Designing an antibody Fv against a Clostridia DUF433 domain-containing protein

The starting design is an antibody Fv: VH: QVQLQESGPGLVKPSETLSLTCTVSGGSINNPLDLWTWIRQSPGKGLEWIGHIFYTGKAYYNPSLKSRLTISIDTSKTQFSLKLSSVTAADTAIYYCVRLDRFLGVDIWGQGTMVTVSS VL: DIQMTQSPSSLSASVGDRVTITCQASQDDDGDLNWYQQKPGKAPKLLIYDASNLQTGVPSRFSGSGSGTDFTFTISSLQPEDIATYFCQHYYDSTSAFGGGTKVEIK

It sits against loops and adjoining helices of its target, a DUF433 domain-containing protein from Clostridia: MQEISPGIVVDPEIKGGKPVIKGTRVPVDLLLGKLAGGATYEEVMEEYELTRDQIYAALRFAATVSTPITCNTTGRDLE

Structure prediction before any mutation:
């Protein structure tokens, strides 16, 4: 297990190494898909048993990795 | 741009060891979000996941191949490799190396290399 | 070990037709289900990840749905450039498996 951003971990044994919220099996990409689809923070918090700070951690991670004009945050080309 | 290229012998004799190397260029091999993967394709089986390795050296294998299979990574050479022992005609396939992105999913495939197991 | 049953193995349809391909997992394990397109002589290309998320640059006529053990891939209006073989792939933690593939042709 490696914490790649505050509150976000990668563990080969969890979801095939997808970034998940620390202490859960909830993938960050799933969370983003729910929010982008119109789910409220409150709905996501209830469905996945998350705190608002955990949602913020996931959003902060995604913003760092997926900057629209930058390909990567560390040695990665998202072109 | 990141590119992957498979290399190794195209012909391997039965009972010998198939050995392939994937060379990664145009990017790093030390990102925890990347899954360094081997997949093969044969007419009788379609696509078959062989296994994958993380940059840390932790590898996971298809249970049907696990007893004959080693995947390794050399981050200093930006390469990862496949060794499959005791090959038979059933191992004849096109072998692909693949970088699978575990976040927001951009996959990058090598061109594939044909490996024939024949006497 | 999870087994993926993909149906049909081949199909033929007219341009503009709706095309549906299914994959069934042998067990419900909360795994990821991906869909790939492979054109002749080319490596596969990821179209859909985690059952329903469309990969960047993939046309909106492609979609995926399903959960648990039953998954569906749909082309809403088949185009000539969609002639390919399509595969599902299931990932669960440390293992993965592909479906048998579906060859799609134009009548």
């Amino acid at each position: 297990m490696q914490e790649i951003s505050p509150g976000i971990v990668v563990d080969p044994e969890i979801k095939g190494g997808k970034p998940v919220i620390k202490g859960t099996r909830v993938p960050v990409d799933l969370l983003l898909g729910k929010l982008a689809g119109g789910a409220t923070y409150e709905e996501v918090m209830e469905e996945y048993e998350l705190t608002r700070d955990q949602i913020y951690a996931a959003l902060r991670f995604a913003a760092t990795v997926s900057t629209p004009i930058t390909c990567n945050t560390t040695g990665r080309d998202l072109e | 741009q990141v590119q992957l290229q498979e290399s190794g012998p195209g012909l391997v004799k039965p009972s010998e060891t198939l050995s392939l190397t994937c060379t990664v260029s145009g990017g790093s091999i030390n990102n925890p979000l990347d899954l360094w993967t081997w997949i093969r394709q044969s007419p009788g089986k379609g696509l078959e996941w062989i296994g994958h390795i993380f940059y840390t050296g932790k590898a996971y294998y298809n249970p049907s191949l696990k007893s004959r299979l080693t995947i390794s990574i050399d981050t200093s050479k930006t390469q990862f490799s496949l060794k499959l022992s005791s090959v038979t005609a059933a191992d004849t396939a096109i072998y692909y190396c693949v970088r699978l992105d575990r976040f927001l999913g951009v996959d990058i495939w090598g061109q594939g290399t044909m490996v024939t197991v024949s006497s | 070990d999870i087994q993926m049953t993909q149906s049909p193995s081949s199909l033929s349809a007219s341009v503009g037709d709706r095309v549906t391909i299914t994959c069934q997992a042998s067990q419900d394990d909360d795994g990821d289900l991906n869909w790939y397109q492979q054109k002749p002589g080319k490596a596969p290309k990821l179209l859909i990840y985690d059952a329903s998320n469309l990969q960047t640059g993939v046309p909106s006529r492609f979609s995926g749905s399903g959960s648990g053990t039953d998954f569906t891939f749909t082309i809403s209006s088949l185009q000539p450039e969609d002639i390919a073989t399509y595969f599902c792939q299931h990932y669960y933690d440390s293992t993965s498996a592909f479906g048998g593939g579906t060859k799609v042709e134009i009548k």

Binder residues carry H: or L: for the heavy or light chain, and target residues have no prefix. Numbering runs sequentially along each chain. All structures and outcomes here come from computation, not measurement.

At the start, H:F103 lies on a largely hydrophobic patch, H:R102 and L:D93 meet the loop around G16, and light-chain aspartates pair with K15 and K18. Each mutant is made from and compared with the parent sequence, the best design so far, and its replacements are dropped unless stated otherwise.

1. H:R102 hydrogen-bonds to the K15 and G16 backbone, while L:D30 and L:D32 form salt bridges with K15 and K18. Do H:R102Q, L:D30Y and L:D32Y make the binder less sticky? Yes, far less sticky, by prediction. No reliable pose emerges, plausibly because several polar anchors on one loop go at once.

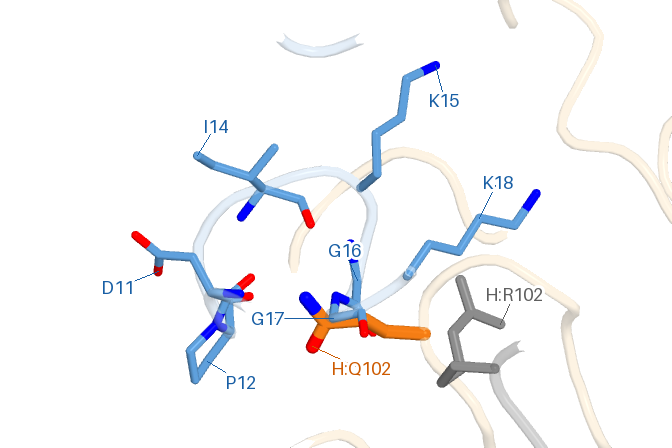
H:R102Q overlaid on the parent's pose near K15, G16 and K18, with the old side chain gray, the new orange and target residues blue. Only one of the repeated predictions is pictured each time, with dashes for its possible hydrogen bonds; the description keeps to bonds found in a majority of the models.

2. H:L100 has no steady contact, and L:D32 pairs with K18. Does the binder bind better with H:L100V and L:D32E? Yes, predicted binding is better, and this becomes the parent sequence. L:E32 keeps the salt bridge, and H:R102 now lies near the like-charged K18. Glutamate's extra reach may help, but the contacts do not clearly explain the gain.

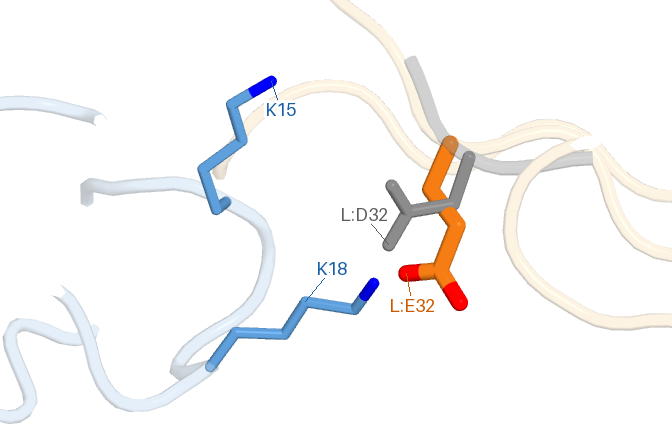
L:D32E with K15 and K18.

3. H:K58 grazes E13, while H:G105 and L:Y91 have no lasting contacts. Are H:K58T, H:G105N and L:Y91F bad news for binding? No, they are predicted good news and join the parent sequence. H:T58 rests against P12, H:N105 hydrogen-bonds to D29, and L:F91 meets G16. H:L33 also reaches F61. Any of these contacts could contribute.

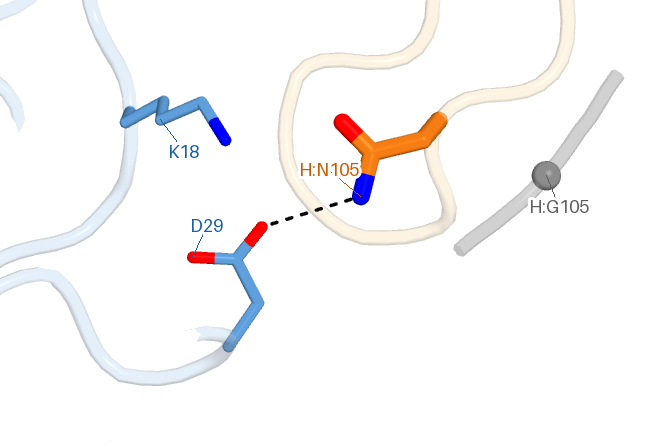
H:G105N with K18 and D29, the old binder overlaid on the new pose.

4. L:S94 brushes P12 and E13, while H:N31 and L:S96 lack steady partners. What do H:N31S, L:S94P and L:S96V do to affinity? They lower predicted affinity sharply. H:S31 gains a hydrogen bond to the T74 backbone, but H:L33, H:F54 and H:T58 lose packing. Altered loop shapes may be responsible.

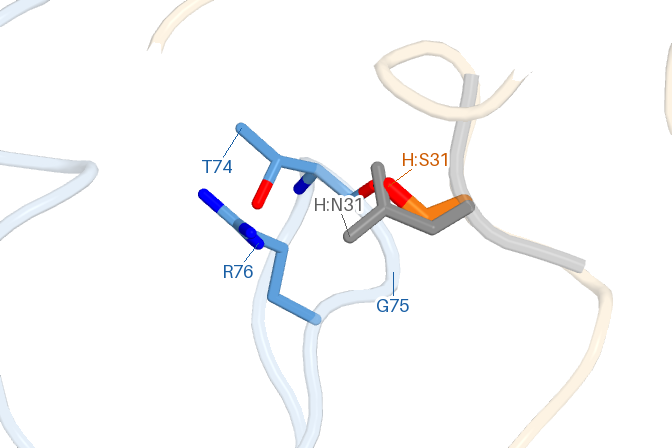
H:N31S with T74, G75 and R76.

5. H:L33 touches P19 and F61, H:D101 currently has no stable contact, and H:R102 grips the K15 and G16 backbone. Would H:L33F, H:D101Y and H:R102H give a firmer hold? No, the modelled hold is much weaker. H:F33 adds I4, but the pose shifts and H:N105 loses D29. H:H102 bonds to G16 without K15, suggesting that histidine lacks the necessary reach.

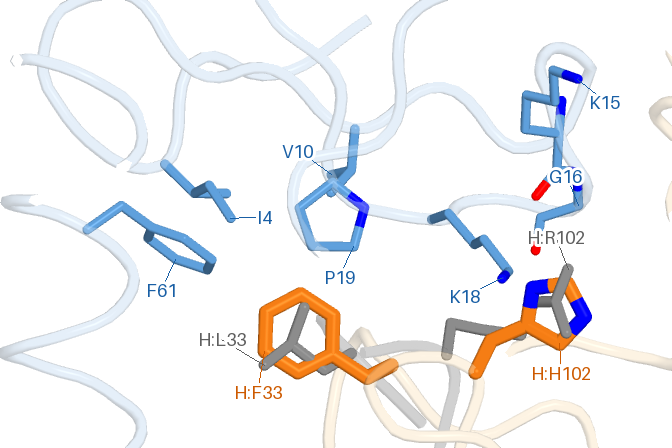
H:L33F and H:R102H with I4, G16, K18, P19 and F61.

6. L:D93 bonds to the K15 and G16 backbone and pairs with R25, which L:Y92 skims; H:N31 has no steady partner. With H:N31W, L:Y92D and L:D93H, is the binder less sticky? Yes, it is predicted to be much less so. It finds no dependable pose, perhaps because histidine cannot supply the negative charge facing R25.

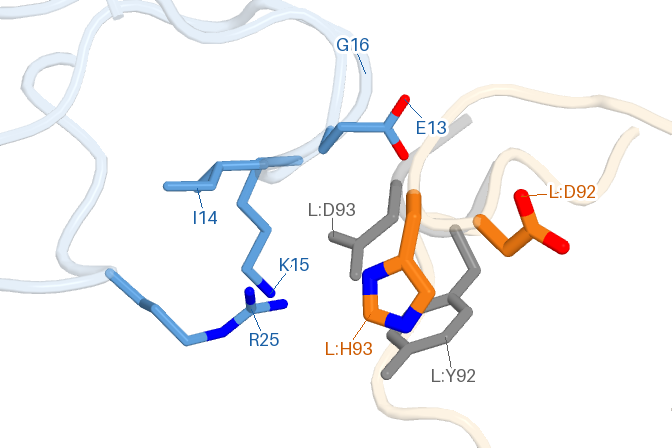
L:D93H and L:Y92D with K15, G16 and R25.

7. H:N31, H:T56 and L:S96 make no consistent contact. Is binding better with H:N31S, H:T56N and L:S96V? No, computed binding is far worse. The pose is uncertain, and direct contacts offer no explanation. Mutant 4 shares H:N31S and L:S96V, casting suspicion on them without isolating either.

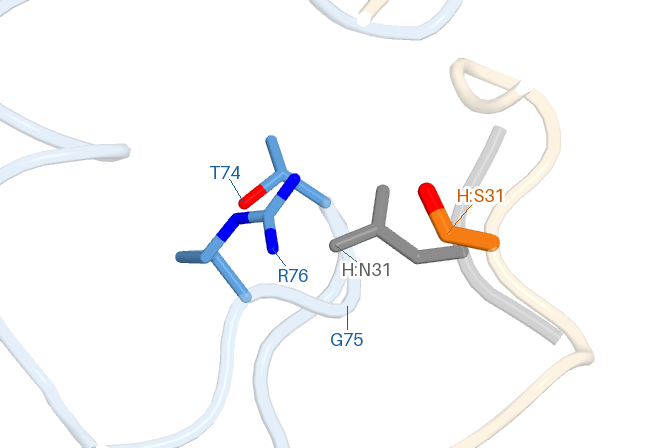
H:N31S overlaid on the parent's pose near T74, G75 and R76.

8. H:F54 lies against P12 and G17, and H:R102 runs along K15 to K18. Are H:F54E and H:R102Y bad news? Yes, very bad news for predicted binding. No convincing pose remains. Glutamate probably suits the nonpolar P12 ring poorly, and tyrosine lacks arginine's array of hydrogen-bond donors.

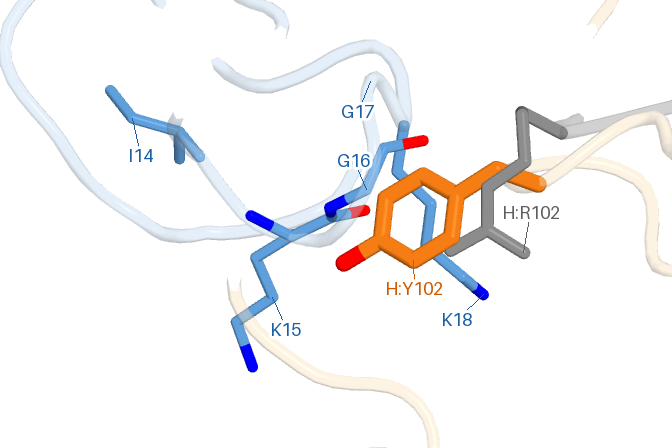
H:R102Y overlaid on the parent's pose near I14 to K18.

9. H:L33 contacts P19 and F61, while H:R102 and L:D93 hold the backbone around G16. What happens to affinity with H:L33I, H:R102E and L:D93W? It is expected to fall steeply. The binder cannot be placed reliably. Likely causes are that glutamate's side chain cannot donate to backbone carbonyls and that bulky tryptophan forfeits the R25 salt bridge.

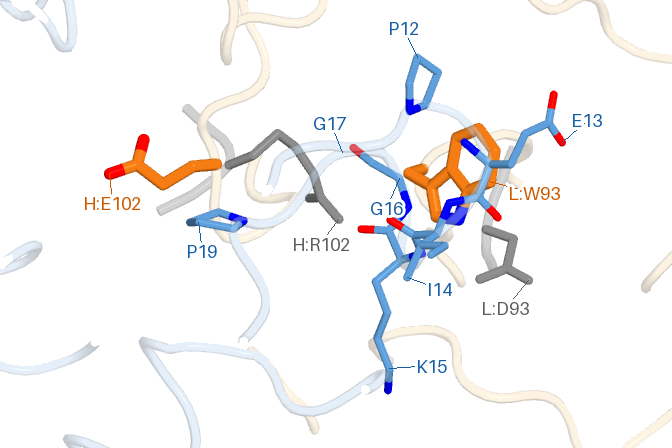
H:R102E and L:D93W overlaid on the parent's pose near P12 to G17.

10. H:Y55 hydrogen-bonds to Q2, and H:D101 has no regular partner. Would the binder hold more firmly with H:Y55F and H:D101P? No, about as firmly as before, by prediction, so the parent sequence stays. Neither new residue makes steady contact, the pose shifts, and H:N105 loses D29. The tyrosine hydroxyl appears dispensable in this setting.

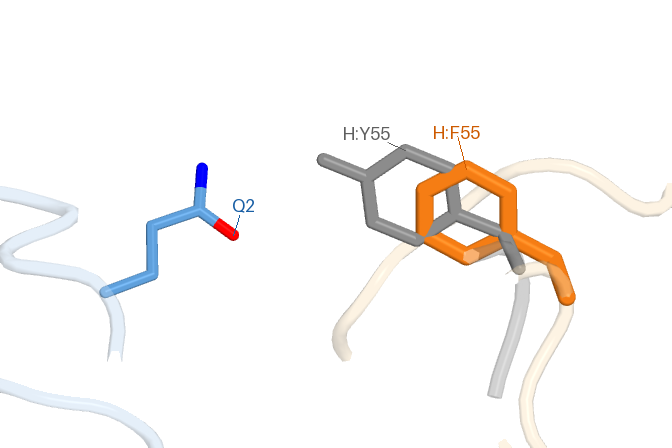
H:Y55F with Q2.

11. H:R102 and L:D93 both bond to K15 and G16, whereas H:N31 lacks a stable contact. Do H:N31S, H:R102K and L:D93L reduce stickiness? Yes, predicted stickiness drops greatly. No trustworthy pose results. Leucine resembles aspartate in size but cannot pair with R25, though either accompanying replacement could also be at fault.

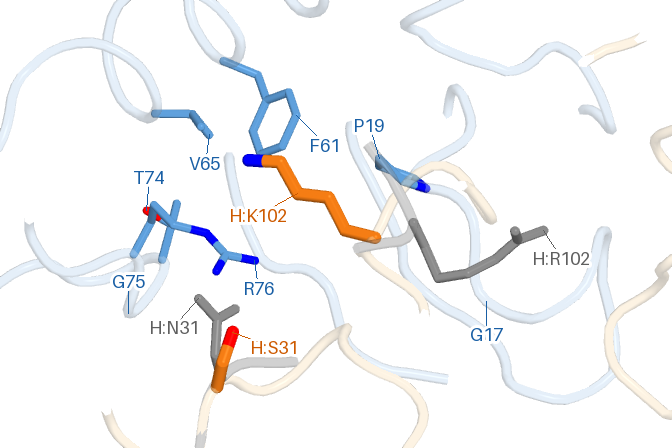
H:R102K and H:N31S overlaid on the parent's pose with G17, P19, T74 and R76.

12. H:D34 has no lasting contact, while H:R102 bonds to the loop backbone and leans on G17 and K18. Do H:D34G and H:R102K improve binding? No, modelled binding is far worse. H:K102 touches K18 but loses the backbone bonds. This suggests that positive charge alone is insufficient, although glycine may also loosen its own loop.

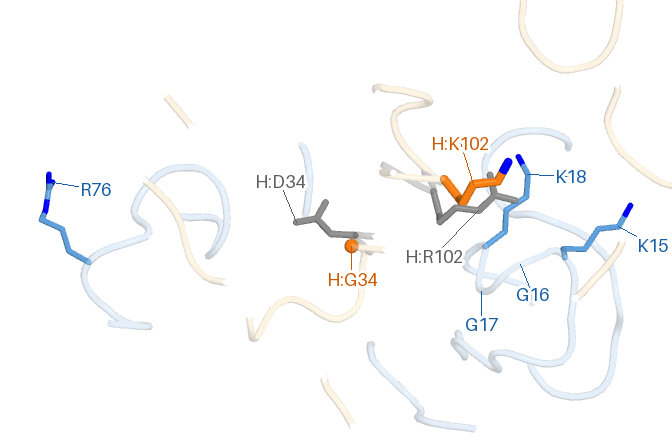
H:R102K and H:D34G with K15 to K18 and R76.

13. L:Y92 only grazes R25, and H:D34 has no fixed partner. Are H:D34K and L:Y92N bad news for binding? Yes, the prediction is much poorer. The pose shifts, with H:K34 brushing E79 and L:N92 brushing G16. Such faint contacts explain little; the old residues may support the binder's loops.

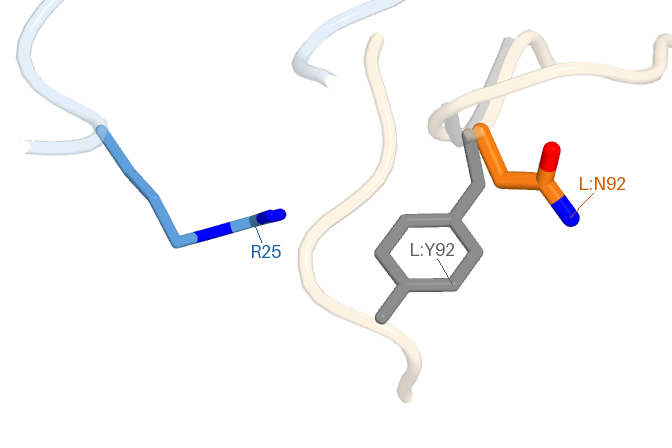
L:Y92N with R25.

14. H:F103 nestles among P19, V28, D29, L32, F61, A62 and V65, while H:D101 lacks steady contact. What do H:D101P and H:F103I do to affinity? They lower the predicted affinity. H:I103 no longer reaches L32, F61 or A62. Since H:D101P is tolerated in mutant 10, poorer filling by isoleucine is the likelier cause.

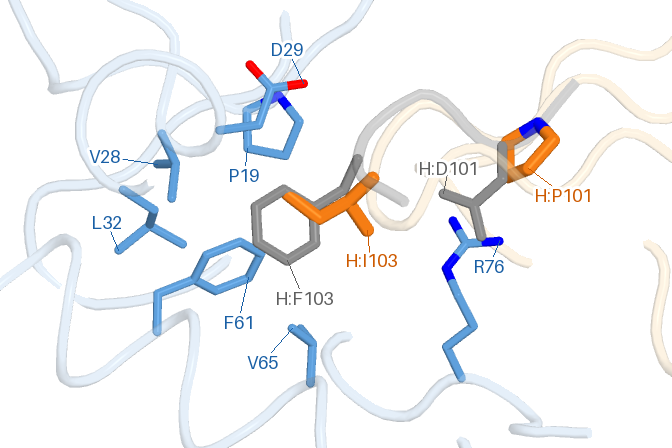
H:F103I and H:D101P with P19, V28, L32, F61, V65 and R76.

15. Neither H:V106 nor H:D107 consistently touches the target. Would H:V106T and H:D107E make the hold firmer? Yes, the computed hold is firmer, and both enter the parent sequence. They still make no steady contact, but neighbouring H:N105 gains a hydrogen bond to K18, so they may work by adjusting the loop.

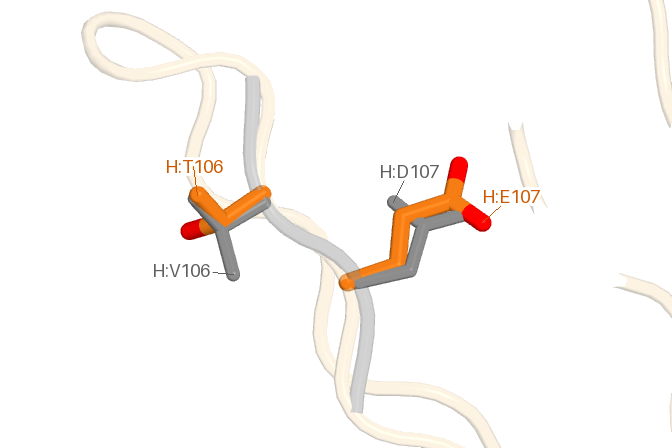
H:V106T and H:D107E, with no target residue near enough to draw.

16. H:R99 sits near the like-charged R76, with which H:D101 now forms a salt bridge. Is the binder less sticky with H:R99Y and H:D101Q? Yes, it is predicted to be less sticky. Neither new residue engages the target, so losing the salt bridge may outweigh any relief from repulsion.

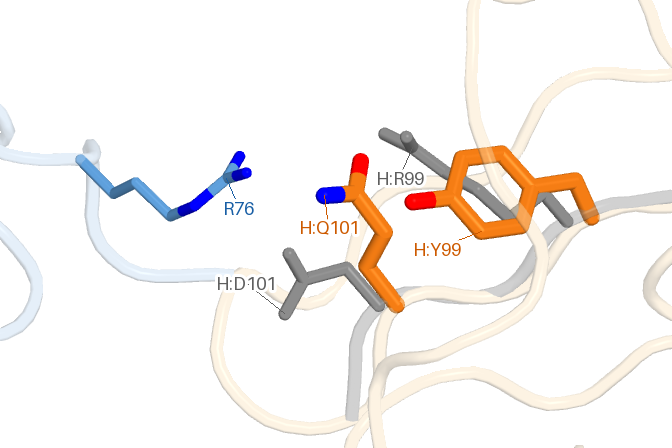
H:R99Y and H:D101Q with R76.

17. H:F54 covers P12 and G17, and L:D93 links the loop backbone and R25. Does the binder bind better with H:F54L and L:D93I? No, predicted binding is far worse. No clear pose emerges, plausibly because isoleucine puts a greasy side chain in a polar site while leucine offers less packing surface than phenylalanine.

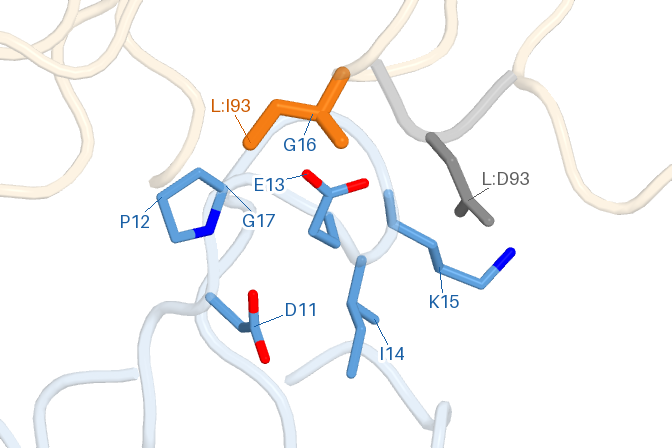
L:D93I overlaid on the parent's pose near D11 to G17.

The best design overall is mutant 15, which carries H:K58T, H:L100V, H:G105N, H:V106T, H:D107E, L:D32E and L:Y91F and is predicted to bind far better than the start: VH: QVQLQESGPGLVKPSETLSLTCTVSGGSINNPLDLWTWIRQSPGKGLEWIGHIFYTGTAYYNPSLKSRLTISIDTSKTQFSLKLSSVTAADTAIYYCVRVDRFLNTEIWGQGTMVTVSS VL: DIQMTQSPSSLSASVGDRVTITCQASQDDDGELNWYQQKPGKAPKLLIYDASNLQTGVPSRFSGSGSGTDFTFTISSLQPEDIATYFCQHFYDSTSAFGGGTKVEIK

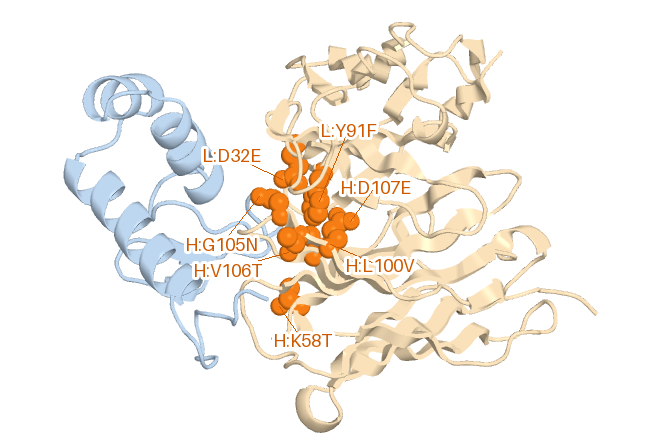
The final complex, with the target pale blue, the binder pale orange and side chains that differ from the start as orange spheres.

What does this target want from a binder? The predictions favor arginine at H:102 to hydrogen-bond the K15 and G16 backbone, aspartate at L:93 to engage that loop and R25, and phenylalanine at H:103 to fill the hydrophobic patch. Around these, they favor aromatic packing on P12 from H:F54 and H:Y60, a polar H:N105 between K18 and D29, and acidic side chains facing basic ones: L:D30 toward K15 and R25, and H:D34 and H:D101 toward R76.

Because replacements come in groups, individual roles remain inferences. Still, the predicted gains come from mostly modest changes around an intact core. The predictions argue against replacing H:R102, even with lysine, removing the acid at L:93 or H:34, shrinking H:F103, or assuming that a loop residue without contacts is free to change.